A proline flanked by glycines, in a loop between two strands, is the most distinctive residue of this site on a ribosome-associated protein from Actinomycetes. The binder is an antibody Fv. All structures and binding effects here are inferred by computation, not observed.

Target: MGDDGGVKIRDPQPGALPEPEPVPIRDESIRLGQFLKLANLADDGVRARELVTAGDVLVNGRTETRRGRQLTRGDRVTVRGPGGAQSAVVG

Starting Fv: VH: EVKLVESGGGLVQPGGSLKLSCATSGFTFSNYAMYWVRQNSEKRLEWVAFIVDTGSVAFYADIVKGRFTISRDNAKNTLYLQMSRLKSEDTAMYYCTREALYAISARFFVFAFADWGQGTLVTVSA VL: DIQMTQTTSSLSASLGDRVTISCRASQDINSYLNWYQQKPDGTVKLLIFYASSLQSGVPSRFSGSGSGTDYSLTISNLEQEDIATYFCQQDYGRALTFGGGTKLEIL

Folding the sequences together gives this model.
């Protein structure tokens, strides 16, 4: 079968990096816009809204345009930025 | 086994319209952002348009903004480019490409055009 | 927009040679640079992403290097199948741009 199941993640460069610590949340879930701020992927709510509405935010490899999307532990949030993308995992 | 097959190119007069299609197979189309990239007669490659996996957001190169519309039908695994008010400088081979996201580290990712179709030729000539 | 310059438009070499193709950006692109191979039939493949990372299935004789504004693609032990045009592409800005290409011919 072909490689098909979402965003393709290539193996890391030689010398594997440690897995990042998840960004802990207090409750069972968190809204995407709040998590972007908590994880320092957006400086404030205005920036978080801009990123989400521009299609620059992925949740588990899929574009999410709703700031109110509920996230649970294990969800990966990726933000497109200048030159690449940065991710955080809900913990 | 990824396949991207463009079609719909041809000869068209300035001011005309044309709709390109890119039929895809071998991957879950709805999970991937897609691009149109063109190669002009001088062999220069130019990005044309980008659309996110859901189809909800699109971006365009300035030189085509307002004239071209990228769209996708995720049920039919097909990417489209509607071209209007065509100009001679739009003459090019048009490629559809699949964006892939590559991990450099656990937190850092980059993008590249992982798969390209064979292209479809658009010629705009009086 | 960020301009990408490949000053060598055409390059000739012999089988088994080592060749280096240069690419320069008009500003620092922090290694957000990809290399593509276009065969004479028009087929395009990704070779290198993030300046130096090798795409799956690409022979190890291909390598990428550089940082800042200056980048290179190196092909060691040149083979007949390497006849192609090679393009660099920056992925630093929203407006993605390509170099003009370097056509490689084998004597």
């Amino acid at each position: 079968m072909g490689d098909d199941g979402g965003v393709k993640i290539r193996d890391p460069q030689p010398g594997a990096l440690p897995e990042p610590e998840p960004v802990p949340i207090r409750d069972e879930s968190i809204r995407l816009g709040q998590f972007l701020k908590l994880a320092n992927l957006a400086d404030d709510g205005v920036r978080a809204r801009e990123l989400v509405t521009a299609g620059d935010v992925l949740v588990n490899g899929r574009t999410e345009t709703r700031r109110g999307r509920q996230l649970t532990r294990g969800d990966r949030v990726t933000v497109r930025g200048p030159g690449g993308a940065q991710s955080a995992v809900v913990g | 086994e990824v396949k991207l097959v463009e079609s719909g190119g041809g000869l068209v007069q300035p001011g005309g319209s044309l709709k390109l299609s890119c039929a895809t197979s071998g991957f879950t189309f709805s999970n991937y952002a897609m691009y149109w990239v063109r190669q002009n007669s001088e062999k220069r490659l130019e990005w044309v348009a980008f659309i996110v996996d859901t189809g909800s957001v699109a971006f365009y190169a300035d030189i085509v903004k307002g004239r071209f519309t990228i769209s996708r039908d995720n049920a039919k695994n097909t990417l489209y480019l509607q071209m209007s008010r065509l100009k001679s400088e739009d003459t090019a081979m048009y490629y559809c490409t699949r964006e892939a996201l590559y991990a450099i580290s656990a937190r850092f990712f980059v993008f590249a055009f992982a798969d390209w179709g064979q292209g479809t030729l658009v010629t705009v000539s009086a | 927009d960020i301009q990408m310059t490949q000053t060598t438009s055409s390059l000739s070499a012999s089988l088994g040679d080592r060749v280096t193709i240069s690419c320069r950006a008009s500003q620092d692109i922090n290694s957000y640079l990809n290399w593509y191979q276009q065969k004479p039939d028009g087929t395009v493949k990704l070779l290198i992403f993030y300046a130096s990372s090798l795409q799956s299935g690409v022979p190890s004789r291909f390598s990428g290097s550089g940082s800042g504004t200056d980048y290179s693609l190196t092909i060691s032990n040149l083979e007949q199948e390497d006849i192609a045009t090679y393009f660099c592409q920056q992925d630093y800005g929203r407006a993605l741009t390509f170099g003009g290409g370097t056509k490689l011919e084998i004597l």

Numbering runs sequentially along each chain. Antibody residues are marked heavy or light, and unmarked residues are the target's. Each round alters the template, the best design so far, and is compared with it.

## Round 1

Heavy valine 52 to phenylalanine (CDR-H2), heavy arginine 98 to glutamate (CDR-H3) and light leucine 54 to aspartate (CDR-L2) are together predicted to be very harmful. In the template, heavy Val52 rests on Thr63, heavy Arg98 sits near the like-charged Lys8, and light Leu54 has no lasting contact. The variant cannot be placed reliably, so crowding at Thr63 is only a guess.

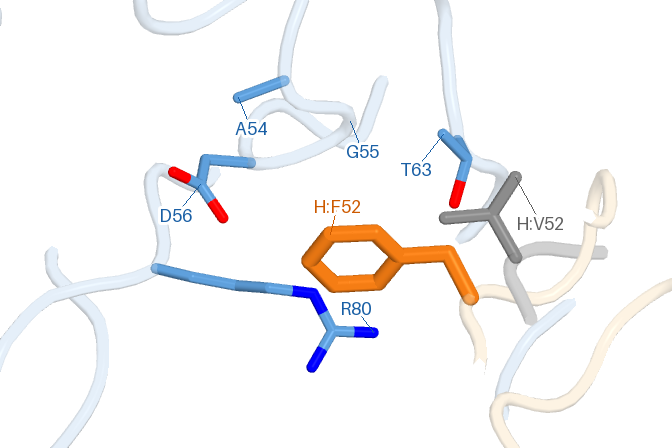
Heavy valine 52 to phenylalanine near Thr63 and Arg80, with the old side chain gray, the new one orange and target residues blue. In every panel, a dashed line is a polar contact in that particular model; the text goes by what most predictions agree on, which may be fewer bonds.

## Round 2

Heavy leucine 101 to asparagine (CDR-H3), light serine 53 to glutamate (CDR-L2) and light arginine 94 to isoleucine (CDR-L3) give a design far inferior by the score, with no trustworthy pose. Heavy Leu101 originally grazes a largely nonpolar patch including Val7, Ile9 and Leu58, while light Ser53 stays clear. Isoleucine cannot keep light Arg94's salt bridge to Asp56, which may contribute.

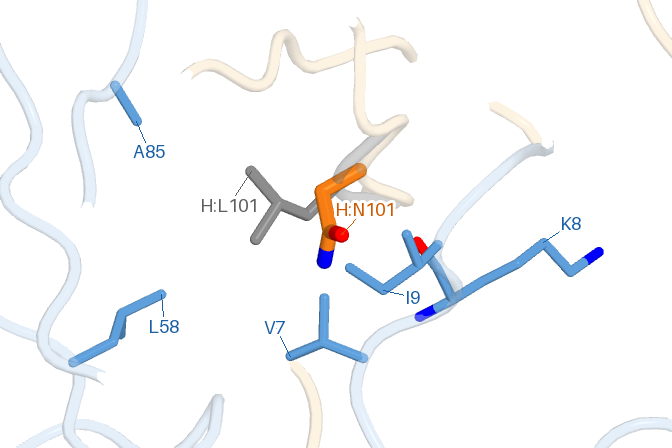
Heavy leucine 101 to asparagine, laid onto the earlier pose, near Val7, Ile9 and Leu58.

## Round 3

In CDR-H1, heavy phenylalanine 27 to methionine and heavy tyrosine 32 to asparagine are predicted to be harmless. Neither old ring holds the target, and the replacements merely brush Asp4 and Gly5, respectively. The template stays.

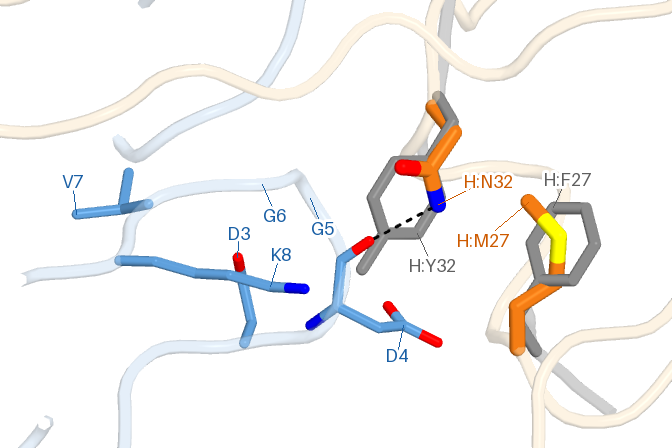
Heavy tyrosine 32 to asparagine and heavy phenylalanine 27 to methionine near Asp4 and Gly5.

## Round 4

Heavy threonine 28 to histidine (CDR-H1) with heavy alanine 106 to tyrosine (CDR-H3) leaves the score about level. The histidine finds a new contact on Asp4. The tyrosine extends alanine's contact with Pro20 to Pro18 and Glu19, and its backbone hydrogen-bonds to Arg76. The added surface brings no evident gain, and neither is kept.

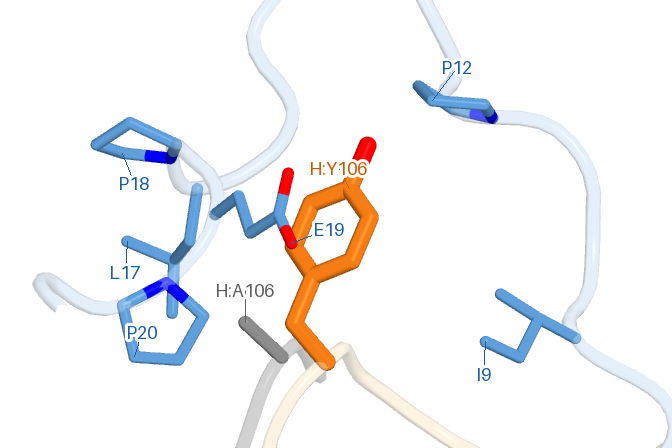
Heavy alanine 106 to tyrosine beside Pro18, Glu19 and Pro20.

## Round 5

Heavy tyrosine 102 to asparagine (CDR-H3) and light leucine 96 to valine (CDR-L3) are predicted to be harmless, and the template stands. The tyrosine's packing against Arg10 disappears, suggesting it is dispensable. Light position 96 stays out of contact.

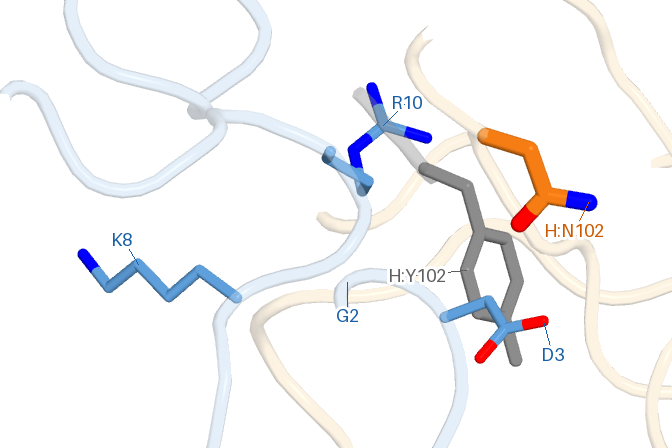
Heavy tyrosine 102 to asparagine near Lys8 and Arg10.

## Round 6

Heavy tyrosine 32 to tryptophan (CDR-H1) and heavy valine 52 to isoleucine (CDR-H2) are predicted to destabilize the complex severely. No dependable pose emerges. Heavy Tyr32 has no steady contact to lose, whereas heavy Val52 lies against Thr63. Even one extra carbon may be too much there, though the bulky tryptophan could also be responsible.

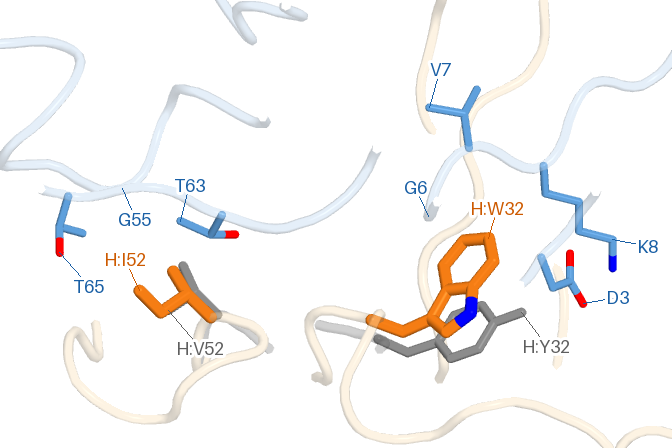
Heavy tyrosine 32 to tryptophan and heavy valine 52 to isoleucine, with Val7, Lys8 and Thr63.

## Round 7

Heavy serine 56 to threonine (CDR-H2), with heavy leucine 101 to aspartate and heavy alanine 103 to tyrosine (both CDR-H3), is far inferior by the score. The original residues lightly touch Thr65, the patch around Leu58, and Ile9, respectively. The new pose is uncertain, but a charge beside nonpolar residues or an oversized ring could be costly.

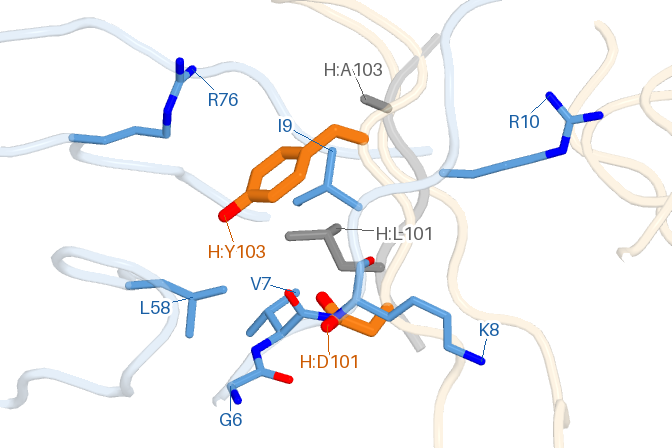
Heavy alanine 103 to tyrosine and heavy leucine 101 to aspartate, laid onto the earlier pose, near Ile9 and Leu58.

## Round 8

Heavy valine 52 to arginine (CDR-H2) and light tyrosine 92 to threonine (CDR-L3) are predicted to be strongly harmful. The template's valine covers Thr63 and its tyrosine covers Gly83, but the variant has no reliable placement. Every enlargement of heavy Val52 has accompanied a steep drop, suggesting tight space, although none is tested alone.

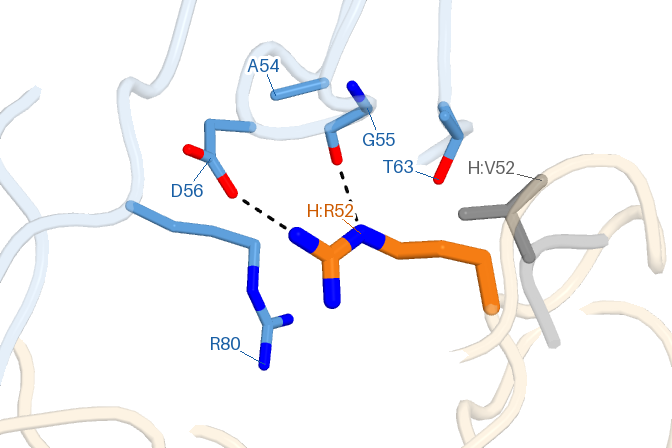
Heavy valine 52 to arginine near Asp56, Thr63 and Arg80.

## Round 9

With heavy aspartate 53 to glutamate (CDR-H2) and heavy serine 105 to aspartate (CDR-H3), the design is much inferior by the score and its pose is unresolved. Heavy Ser105 has no regular partner, but heavy Asp53 forms a salt bridge with Arg62 and hydrogen-bonds to Thr63's backbone and side chain. Glutamate keeps the charge yet may be too long for that geometry.

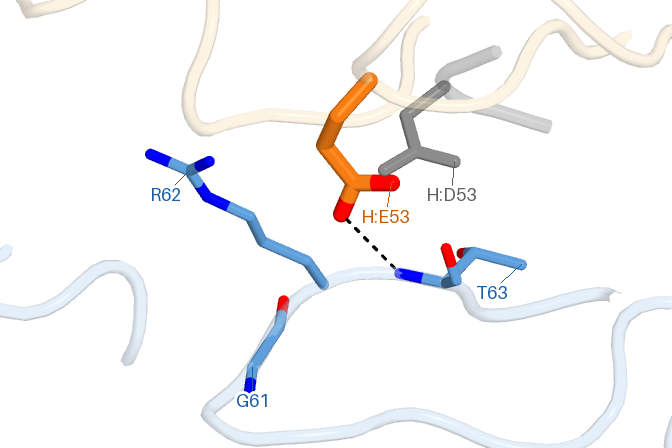
Heavy aspartate 53 to glutamate beside Arg62 and Thr63.

## Round 10

Heavy asparagine 31 to arginine (CDR-H1) and heavy phenylalanine 109 to leucine (CDR-H3) are predicted to stabilize the complex, giving a new template. The leucine keeps the backbone hydrogen bond with Ala85 and packs there instead of on Ile9 and Ser87. Nearby, heavy Arg107 and heavy Phe108 gain contact with Gln86, so CDR-H3 may fit this strand better.

Heavy position 31 still packs on Arg62 but trades a hydrogen bond for a like charge, and heavy Asp53 stops packing on Thr63. Neither change explains the gain.

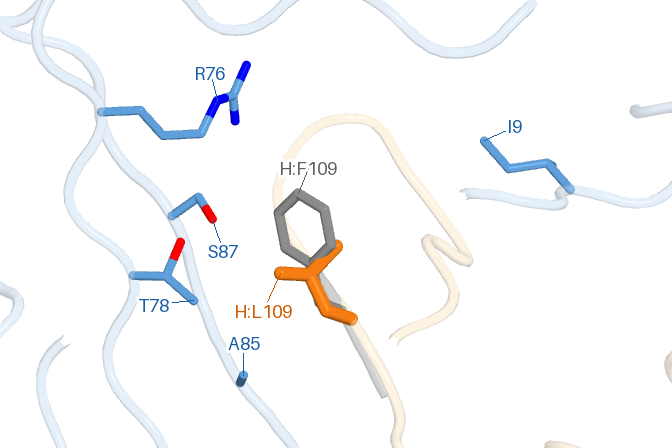
Heavy phenylalanine 109 to leucine near Ile9, Ala85 and Ser87.

## Round 11

Heavy serine 56 to threonine (CDR-H2), plus heavy leucine 101 to methionine and heavy phenylalanine 113 to leucine (both CDR-H3), is superior by the score. All are carried forward. Heavy position 101 shifts its glancing contact from Val7 to Leu58 and Thr78, where a flexible, nonpolar chain may settle more easily. Heavy position 56 still skims Thr65, heavy position 113 stays clear, and heavy Arg107 loses its hydrogen bond to Gln86. These small shifts leave the cause unclear.

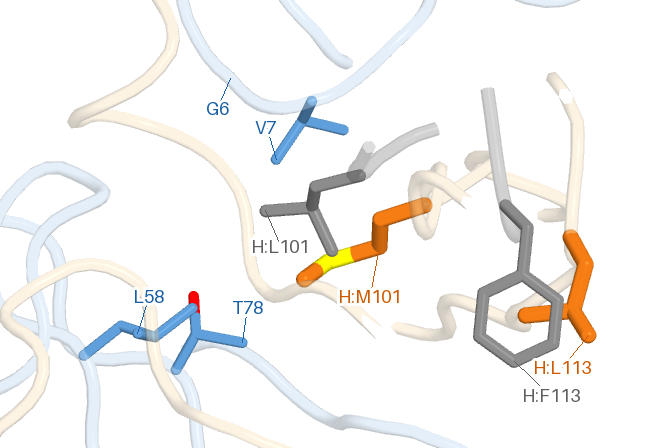
Heavy leucine 101 to methionine and heavy phenylalanine 113 to leucine, with Val7, Leu58 and Thr78.

## Round 12

Heavy methionine 101 to serine (CDR-H3) and light phenylalanine 49 to asparagine (framework) are predicted to be harmful. Serine no longer reaches Leu58 or Thr78, and light position 49 shows no steady contact either way. Heavy Ala106 gains packing on Pro18 and Pro20 without compensating. As in rounds 2 and 7, a polar residue at heavy position 101 accompanies a loss.

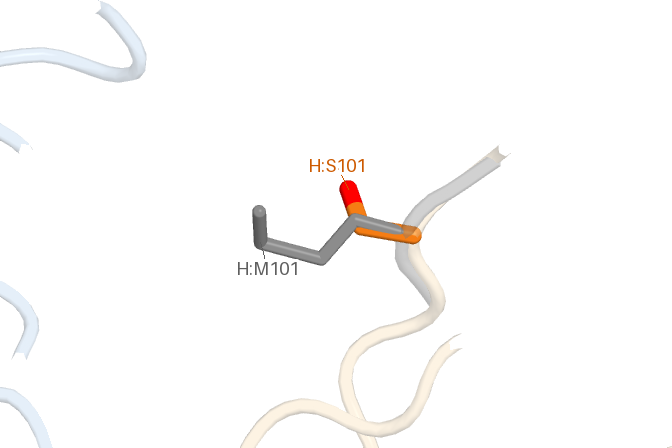
Heavy methionine 101 to serine, with the old binder laid onto the new pose and no target residue close enough to draw.

## Round 13

Heavy arginine 107 to serine (CDR-H3) and light tyrosine 32 to valine (CDR-L1) are predicted to be helpful, and both enter the template. Serine preserves the backbone hydrogen bond with Ser87, which needs no long side chain. Valine stays against Gly83 but gives up tyrosine's hydrogen bond there and its packing on Gly84. Heavy Phe108 moves from Gln86 onto Gly84, and heavy Ala106 gains Pro20. Smaller neighbors may let CDR-H3 settle closer.

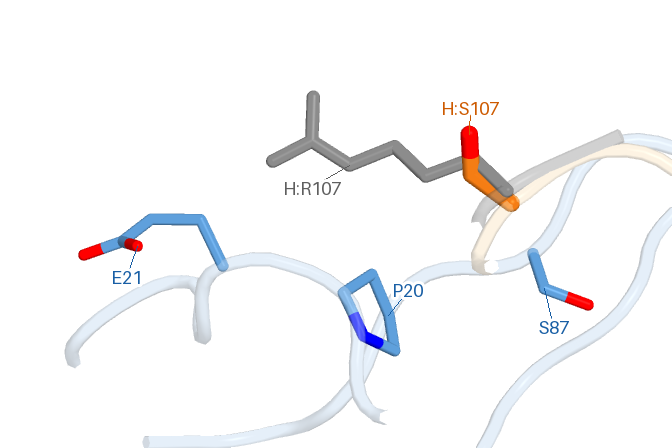
Heavy arginine 107 to serine near Pro20, Glu21 and Ser87.

## Round 14

In CDR-H3, heavy phenylalanine 108 to tryptophan and heavy aspartate 115 to leucine are neutral by the score and are not kept. The ring trades packing on Gly83 and Gly84 for a hydrogen bond to Gly83's backbone and contact with Gln86, while heavy Phe111 reaches Gly84. Leucine forfeits aspartate's salt bridge with Arg10. Gains and losses may cancel.

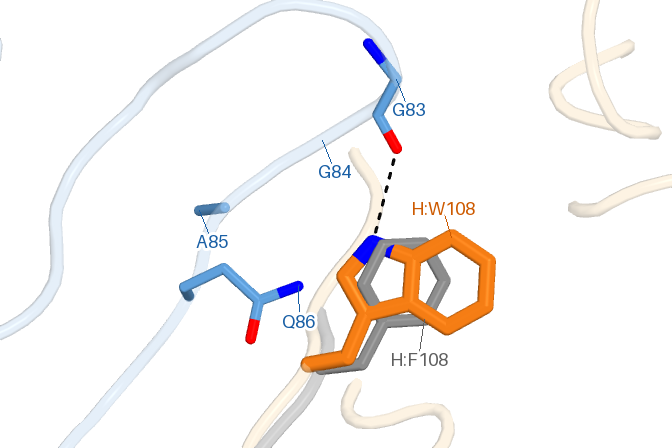
Heavy phenylalanine 108 to tryptophan beside Gly83, Gly84 and Gln86.

## Round 15

Heavy aspartate 53 to glutamine (CDR-H2), heavy alanine 114 to serine (CDR-H3) and light serine 52 to arginine (CDR-L2) are predicted to destabilize the complex greatly. Glutamine still hydrogen-bonds to Thr63's side chain but loses its backbone, and heavy Arg31 leaves Arg62 for Gly5. Heavy position 114 loses a faint contact with Arg10, and light position 52 remains uninvolved. With round 9, this suggests that aspartate's short reach matters.

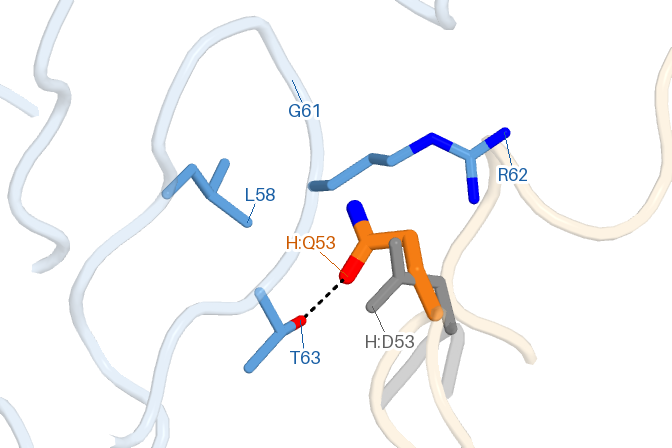
Heavy aspartate 53 to glutamine beside Arg62 and Thr63.

## Round 16

Heavy phenylalanine 108 to tryptophan and heavy leucine 109 to glutamine (both CDR-H3), with light valine 32 to asparagine (CDR-L1), are predicted to be harmless. Tryptophan extends the ring's coverage from Gly83 and Gly84 to Ala85 and Gln86. Glutamine keeps the backbone bond to Ala85, swapping packing there for a hydrogen bond to Ser87, and asparagine adds one to Gly83's backbone. These bonds may only repay the cost of displacing water, and the template stays.

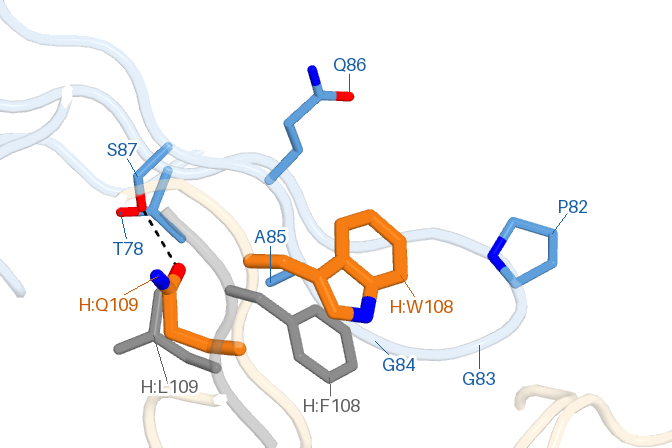
Heavy leucine 109 to glutamine and heavy phenylalanine 108 to tryptophan along Gly83 to Ser87.

## Round 17

In CDR-L2, light serine 53 to threonine and light glutamine 55 to threonine leave the score essentially unchanged. The former shifts a marginal contact from Lys8 to Arg10, the latter loses one with Arg10, and heavy Ala106 picks up Glu19. This loop seems peripheral, and neither substitution is retained.

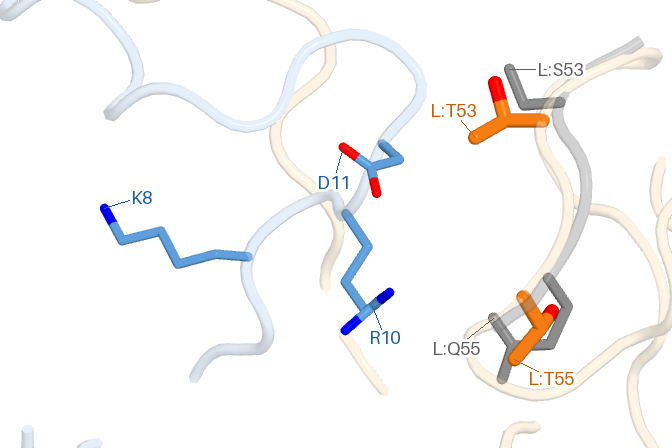
Light serine 53 to threonine and light glutamine 55 to threonine near Lys8 and Arg10.

## Round 18

Heavy tyrosine 32 to valine (CDR-H1) and light valine 32 to threonine (CDR-L1) are predicted to be harmless and are not adopted. Heavy position 32 moves from Asp11 to Gly5, while heavy residues 26 to 28 engage Asp3, in a possibly mobile tail. Threonine, shaped much like valine, keeps the contact with Gly83.

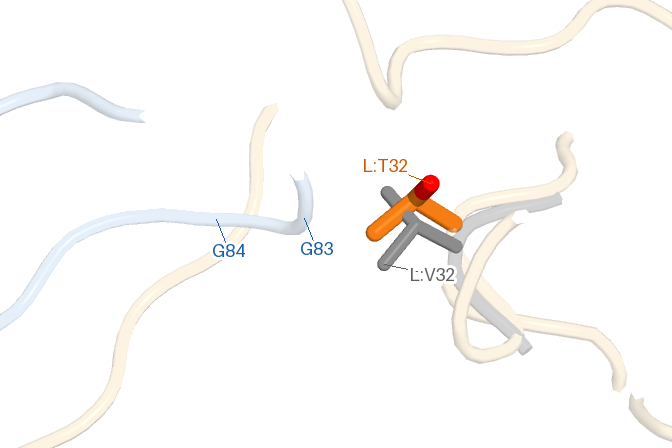
Light valine 32 to threonine beside Gly83 and Gly84.

## What the predictions favor

The best design comes from round 13 and combines the substitutions of rounds 10, 11 and 13. It is far superior to the start by the score, and its interface is modelled with confidence.

Final Fv: VH: EVKLVESGGGLVQPGGSLKLSCATSGFTFSRYAMYWVRQNSEKRLEWVAFIVDTGTVAFYADIVKGRFTISRDNAKNTLYLQMSRLKSEDTAMYYCTREAMYAISASFLVFALADWGQGTLVTVSA VL: DIQMTQTTSSLSASLGDRVTISCRASQDINSVLNWYQQKPDGTVKLLIFYASSLQSGVPSRFSGSGSGTDYSLTISNLEQEDIATYFCQQDYGRALTFGGGTKLEIL

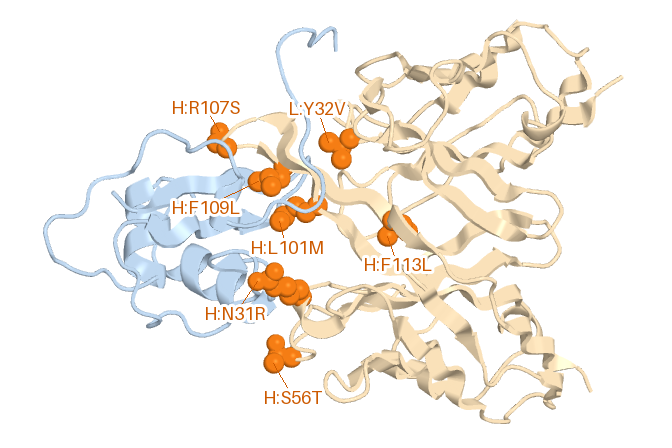
The final complex, with the target pale blue, the binder pale orange and side chains that differ from the start as orange spheres.

The predictions favor a CDR-H3 that pairs its backbone with Ala85 and Ser87, with a small side chain at heavy position 107 and a medium one at 109. Heavy position 101 suits a flexible nonpolar residue: in the final model, methionine packs on Pro12 and Leu58 and forms a backbone hydrogen bond with Asp11. Rings at heavy position 108 and light position 92 cover the loop around Pro82 and Gly83.

In CDR-H2, the predictions favor compact heavy Val52 and short heavy Asp53 against Thr63. Salt bridges from heavy Glu99 to Arg80 and light Arg94 to Asp56 appear in both the starting and final models and look worth keeping.

The changes to avoid are longer side chains at heavy positions 52 and 53 and polar ones at heavy position 101. Extra contacts with the N-terminal tail or around Pro20 bring no predicted benefit by themselves. Because every round combines substitutions, each single-position preference remains an inference.